# Designing a minibinder for Leptospira PilZ

The target is the type IV pilus assembly protein PilZ from Leptospira.

Target sequence: MVLGKNEILGNLEDMSVIGASISSREEILLGERVKFMSPLLSVEIEADIIRKDLVQEKYKYGLVFHDLPDAVIAEILNKIVSAD

Starting binder sequence: SLRRLARKARRLLREARRHYRRVERMRDRGVSKRKFRKAMKQALDLDAEIIDHALEVVDLLRRDPDAEPIGEIIWDAMEEGRRAIRIIVRALN

The two are predicted to dock like this:
């Protein structure tokens, strides 16, 4: 998974229709705008960093998604079902 | 102001928790799929309000670290919404 204009790599921990939780060793500042890209999704999503924690030497980030079309929301909802 | 933003964030968290608890009760009672579709609409409407508030707070987070606790409250509201939607999706499928 790749984030932001600097293409920072992270691990996806959880996803919803309005956001995602990721972990990474890379530092990103609160309020930064990033592009969220995941193999689970067919499109990239604009997101902002709204939460940042340091846990066990890894940063845990909360992302809030922007302006999702209904088709993308449906794609995310289908992945929630499949991942269960 | 930070106080106004925090107050709204706390309201959204309270609403998200209330909605999540309602959805839990619906699952436990085995209500109809029509009721879960209504709950999904309510969840998405609340998520839209949360996103609007989050975007306002994010602009401030870039330049004022005192806004950080507000971002955490908004994230907690988002997590409550995620939990509710997971239940609803499972009930509809």
């Amino acid at each position: 998974m790749v984030l932001g204009k600097n293409e920072i790599l992270g691990n996806l921990e959880d996803m919803s229709v309005i956001g995602a939780s990721i972990s990474s060793r890379e530092e990103i500042l609160l309020g930064e705008r990033v592009k969220f890209m995941s193999p689970l999704l067919s499109v990239e999503i604009e997101a902002d960093i709204i939460r940042k924690d340091l846990v066990q030497e890894k940063y845990k980030y909360g992302l809030v998604f922007h302006d999702l079309p209904d088709a993308v929301i449906a794609e995310i909802l289908n992945k929630i079902v499949s991942a269960d | 102001s930070l106080r106004r933003l925090a107050r709204k964030a706390r309201r959204l968290l309270r609403e998200a928790r209330r909605h999540y608890r309602r959805v839990e009760r619906m699952r436990d009672r085995g209500v109809s799929k029509r009721k879960f579709r209504k709950a999904m609409k309510q969840a998405l409407d609340l998520d839209a309000e949360i996103i609007d508030h989050a975007l306002e707070v994010v602009d401030l987070l870039r330049r004022d670290p005192d806004a950080e606790p507000i971002g955490e409250i908004i994230w907690d509201a988002m997590e409550e919404g995620r939990r509710a939607i997971r239940i609803i999706v499972r009930a509809l499928n």

All structures and binding changes described here are computed predictions, not experimental observations.

## Helices 2 and 3 against the target's strands and loops

Q: What do A54F, E68Y and R90N do to the starting binder?

A: Predicted affinity is much lower, and the mutant cannot be placed reliably. In the parent, A54 lies against target V64, E68 meets target L30, and R90 forms a salt bridge with target D84. Crowding by the rings or loss of the charge could be responsible.

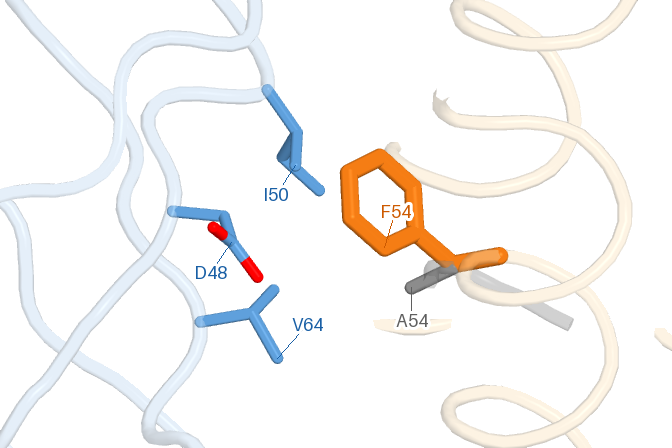
Binder A54F near target D48, I50 and V64, with the old side chain gray, the new one orange and target residues blue. The close-ups each come from a single predicted structure, whose polar contacts are dashed; the discussion ignores those that don't recur across predictions.

Q: How does the binder fare with L55R and R82V?

A: The predicted loss is large. R55 keeps leucine's contact with target H66, adding a hydrogen bond to it and a salt bridge to target D67. V82, however, only grazes target S16 and loses arginine's salt bridge to target D14, which may outweigh those additions.

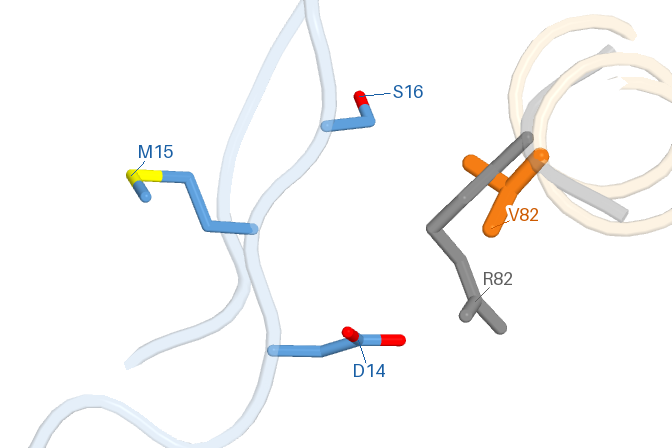
R82V near target D14, M15 and S16.

Q: What follows from L55D, D59E and L61A in helix 2?

A: Predicted binding is greatly reduced, and the arrangement of the complex is uncertain. The parent's L55 rests on target H66 and its L61 on target L30 and I50, while D59 has no lasting contact. Removing these leucines plausibly costs hydrophobic packing.

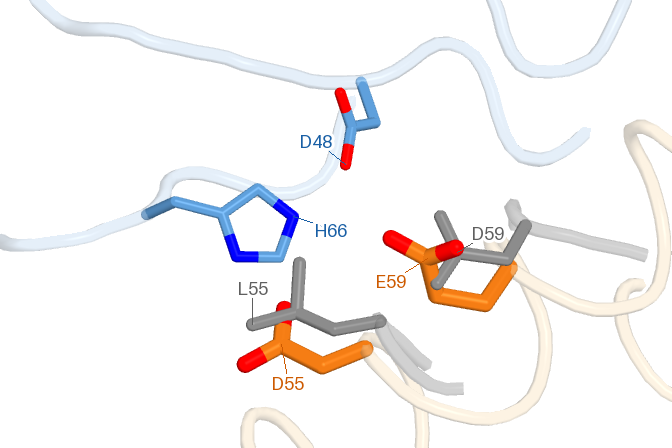
L55D and D59E near target D48 and H66.

Q: What is the effect of I50D, R62Q and R90K?

A: The calculation strongly disfavors them. Binder D50, like the isoleucine, only brushes target I18. Q62 still touches target G31 but loses the hydrogen bond to its backbone and the salt bridge to target D48. K90 meets target D84 without arginine's salt bridge. Binder D76 newly pairs with target R51, apparently too little to compensate.

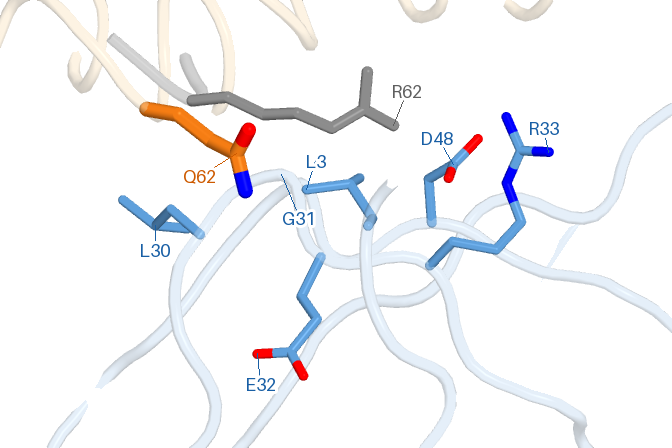
R62Q near target G31, R33 and D48.

Q: What happens with W75H and M78F in helix 3?

A: Predicted binding is far weaker, with no dependable placement. The parent's W75 spreads over target S21, R51 and G62, and M78 lies on target I18 and V64. Histidine covers less surface than tryptophan, and phenylalanine is stiffer than methionine, so either could spoil the fit.

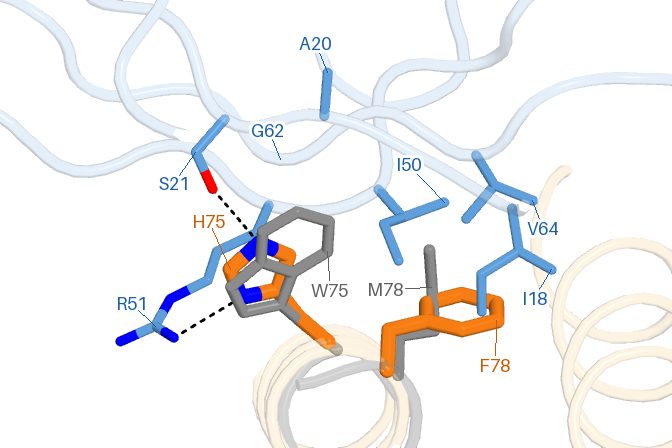
W75H and M78F near target I18, S21, R51, G62 and V64.

## Around target D14, G31 and H66

Q: How do L55F and R82Y compare with the parent?

A: Predicted affinity is lower. F55 adds target V64 to its contact with H66, and Y82 extends from target D14 and S16 to M15 and I80. Yet neither position 82 nor binder R86 now forms a salt bridge with target D14, suggesting that charge pairing matters more here than extra packing.

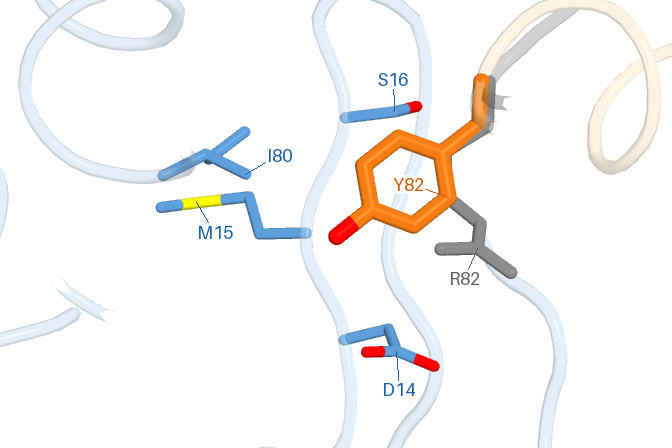
R82Y near target D14, M15, S16 and I80.

Q: What comes of I51N and R62Y?

A: Predicted binding is essentially unchanged, and the parent stays. N51 remains on target I18 and adds a hydrogen bond to the backbone of target F65, while binder L44 and D47 gain contact with target V17. Y62 only skims target L30 and G31, giving up arginine's hydrogen bond and salt bridge but also its likely repulsion from target R33. These effects may cancel.

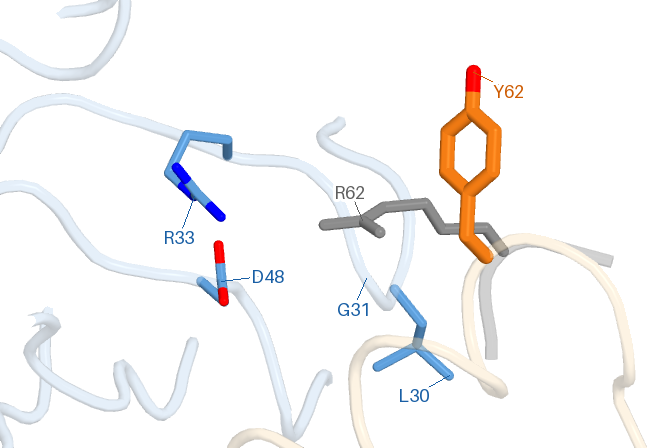
R62Y near target L30, G31, R33 and D48.

Q: What do R82K and V89L do?

A: They bring a predicted gain, and this mutant becomes the parent. K82 preserves arginine's contacts with target D14 and S16, including the salt bridge. Where valine reached only target V81, L89 also meets L77 and I80 on the target's helix. That wider hydrophobic contact may help, although neither substitution is tested alone.

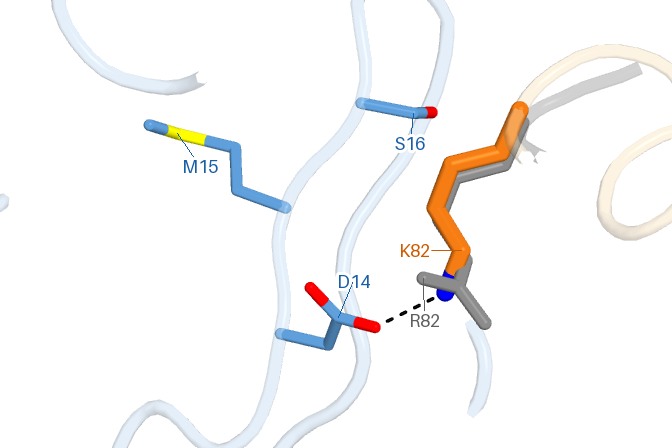
R82K near target D14, M15 and S16.

## The middle of helix 3 and the facing side of helix 2

Q: How does this parent respond to W75L and K82V?

A: Predicted affinity falls sharply, and the model cannot settle on a complex. Leucine is much smaller than the tryptophan covering target S21, R51 and G62, and valine cannot reproduce lysine's salt bridge with target D14.

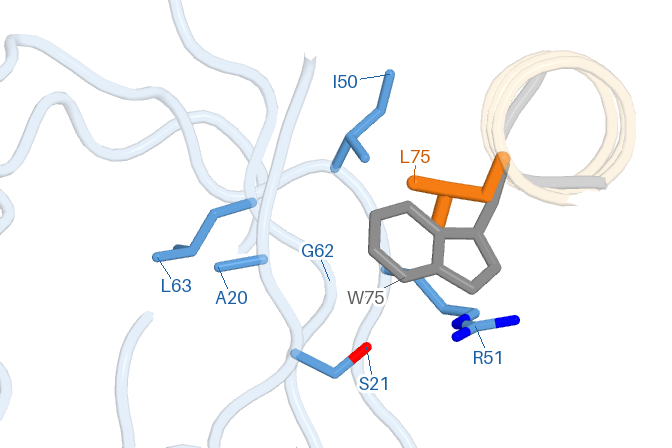
W75L near target S21, R51 and G62.

Q: What if W75L is paired with D47K?

A: Predicted binding is much weaker, and the binder's position is unclear. Besides removing the broad ring, this mutant reverses the charge of a residue touching target I18. Their separate effects are unknown.

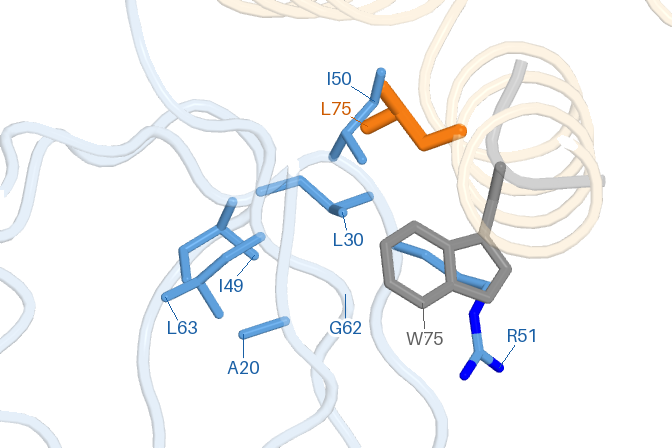
W75L near target I50, R51 and G62, with the mutant overlaid on the parent's pose.

Q: What results from D47V and L55Q?

A: The mutant is heavily disfavored by the calculation and has no trustworthy pose. The parent's D47 touches target I18, and L55 touches target H66. Polar glutamine may pack less well than leucine, but the old contacts do not explain so large a loss.

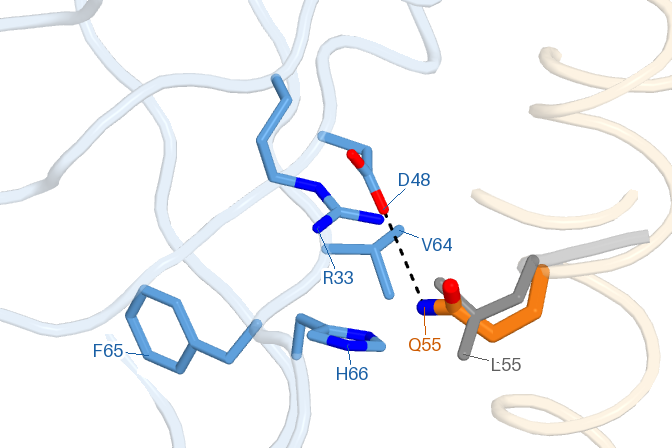
L55Q near target V64, F65 and H66.

Q: How do S1M and W75L perform together?

A: There is a large predicted loss, with the docking left uncertain. Binder S1 has no stable contact with the target, so W75L is the likelier cause: leucine probably cannot fill the space that tryptophan occupies against the target's strands.

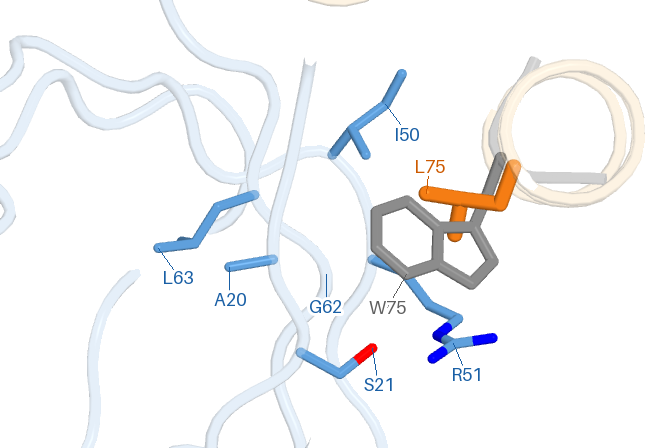
W75L near target S21, I50, R51 and G62.

Q: What do M78L and K82V change?

A: Predicted binding is severely reduced, and no convincing complex emerges. Branched leucine may fit target I18 and V64 less well than flexible methionine, while valine removes the positive charge facing target D14.

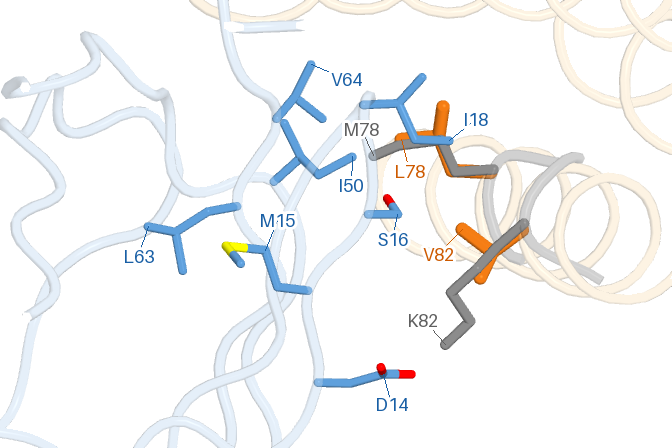
M78L and K82V near target D14, S16, I18 and V64.

Q: And what about W75V with M78L?

A: Predicted affinity is far lower, without a reliable binding geometry. Valine offers little of tryptophan's surface to target S21, R51 and G62, and leucine reshapes the neighboring contact with target I18 and V64. Either or both could be at fault.

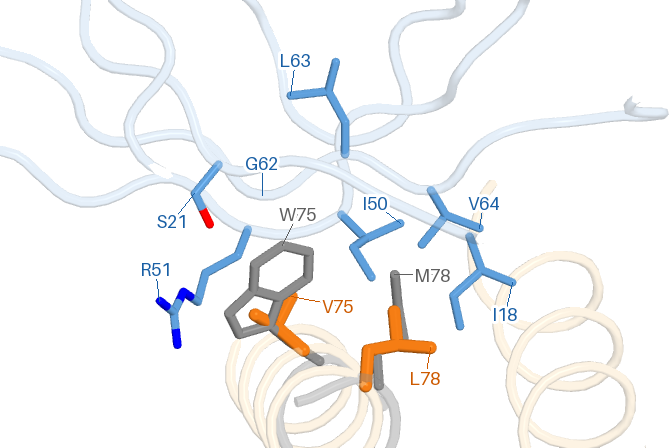
W75V and M78L near target I18, S21, R51, G62 and V64.

## Around target I18, I50 and V81

Q: What is the effect of A48H, E68R and G71A?

A: Predicted binding is improved, and all three carry into the next parent. H48 forms a hydrogen bond with target D67, where alanine had no lasting contact. R68 stays on target L30. A71 rests its methyl group on target I50, which glycine hardly reached, and binder W75 shifts from target S21 toward that isoleucine. Tighter packing may contribute, as may alanine's preference for helices.

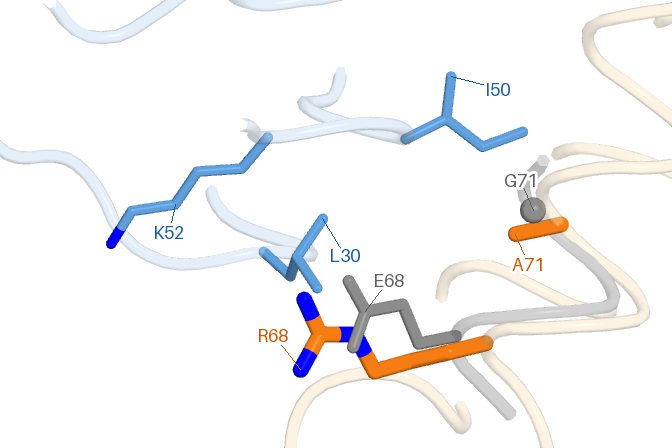
E68R and G71A near target L30, I50 and K52.

Q: How do H19Q and I51A fare?

A: Predicted binding is stronger, making this the new parent. Position 19, in helix 1, stays off the interface, while A51 still touches target I18. Binder D47, I50 and L55 gain contacts with target V17, I18 and V64, respectively, so the smaller side chain may let helix 2 settle differently. The gain comes even though H48 loses its hydrogen bond and binder L61 and I74 leave target I50.

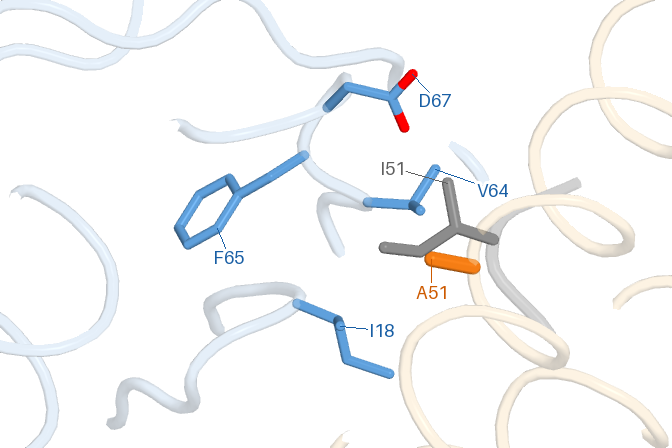
I51A near target I18, V64, F65 and D67.

Q: What happens with E72A and L89N?

A: Predicted affinity is about the same, so the parent is kept. A72 loses the salt bridge that glutamate makes with target R51 in this parent. N89 lets go of target I80 but still touches L77 and V81, adding a hydrogen bond to the target's L77 backbone that may offset the losses.

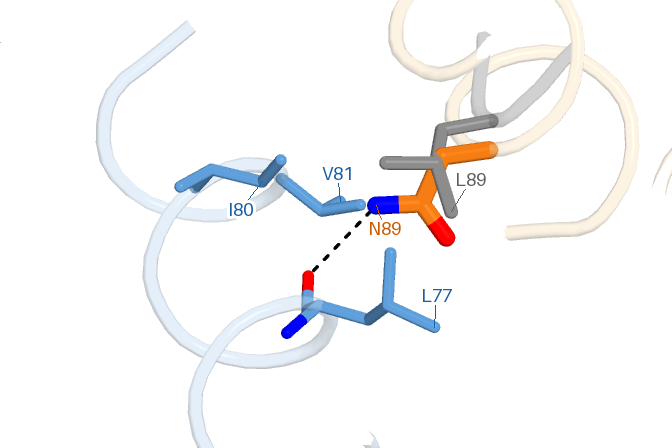
L89N near target L77, I80 and V81.

Q: What follows from I50L, V58L and R90K?

A: The result is a predicted loss. Binder L50 remains on target I18, but L58 keeps only target G31 and D48, losing valine's contact with target I50. K90 touches target D84 without the salt bridge, and binder D47 and L55 leave target V17 and V64. Even conservative substitutions seem able to loosen the fit.

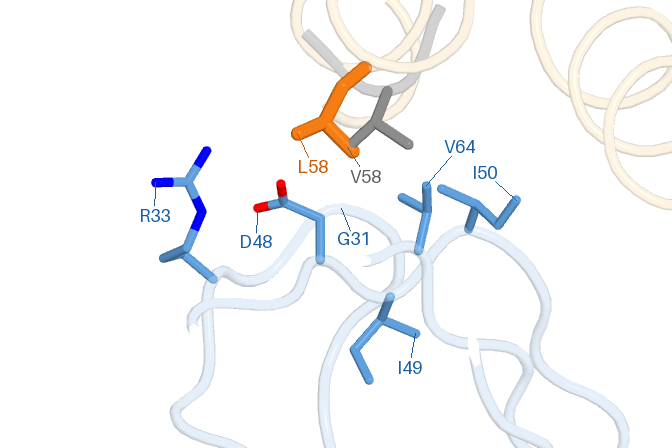
V58L near target G31, D48 and I50.

Q: What do W75E and R86F do?

A: Predicted binding is reduced, and the parent stands. E75 keeps contact with target I50 and forms a salt bridge with target R51, but it loses target G62, and binder E72 loses its own pairing with R51. F86 lies on target I80 and D84, giving up arginine's salt bridge to target D14 and hydrogen bond to the target's M15 backbone. The new salt bridge probably just replaces an existing one.

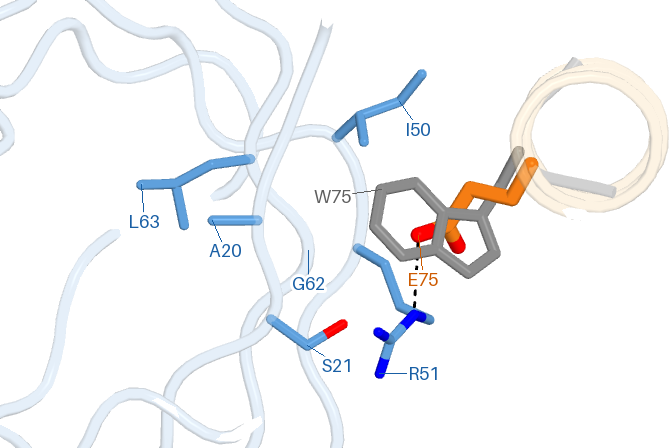
W75E near target I50, R51 and G62.

## The whole interface

The best design is the mutant that adds H19Q and I51A to the earlier R82K, V89L, A48H, E68R and G71A. Its predicted affinity is much higher than the starting binder's, and its interface is modelled with confidence.

Final binder sequence: SLRRLARKARRLLREARRQYRRVERMRDRGVSKRKFRKAMKQALDLDHEIADHALEVVDLLRRDPDARPIAEIIWDAMEEGKRAIRIILRALN

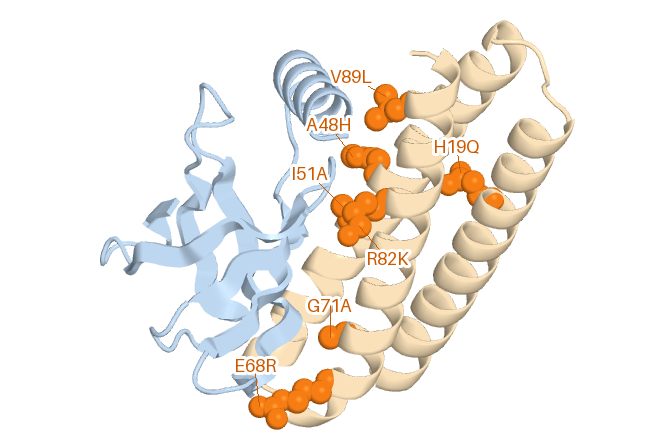
The final complex, with the target pale blue, the binder pale orange and the changed side chains as orange spheres.

The predictions favor a hydrophobic center: binder W75 over target I50, R51 and G62, M78 against target I18 and V64, and V58 and L55 alongside. Small side chains suit binder positions 51 and 71, facing target I18 and I50. Position 89 takes leucine against the target's helix, though asparagine appears tolerable.

Around that center, they favor positive charges: binder K82 and R86 for target D14, and R90 for target D84. The salt bridges of binder R62 and E72 look more negotiable.

The calculations argue against shrinking W75, replacing M78 or L55, leaving target D14 without a positive partner, and shortening R90. Because every mutant combines substitutions, each of these preferences remains an inference.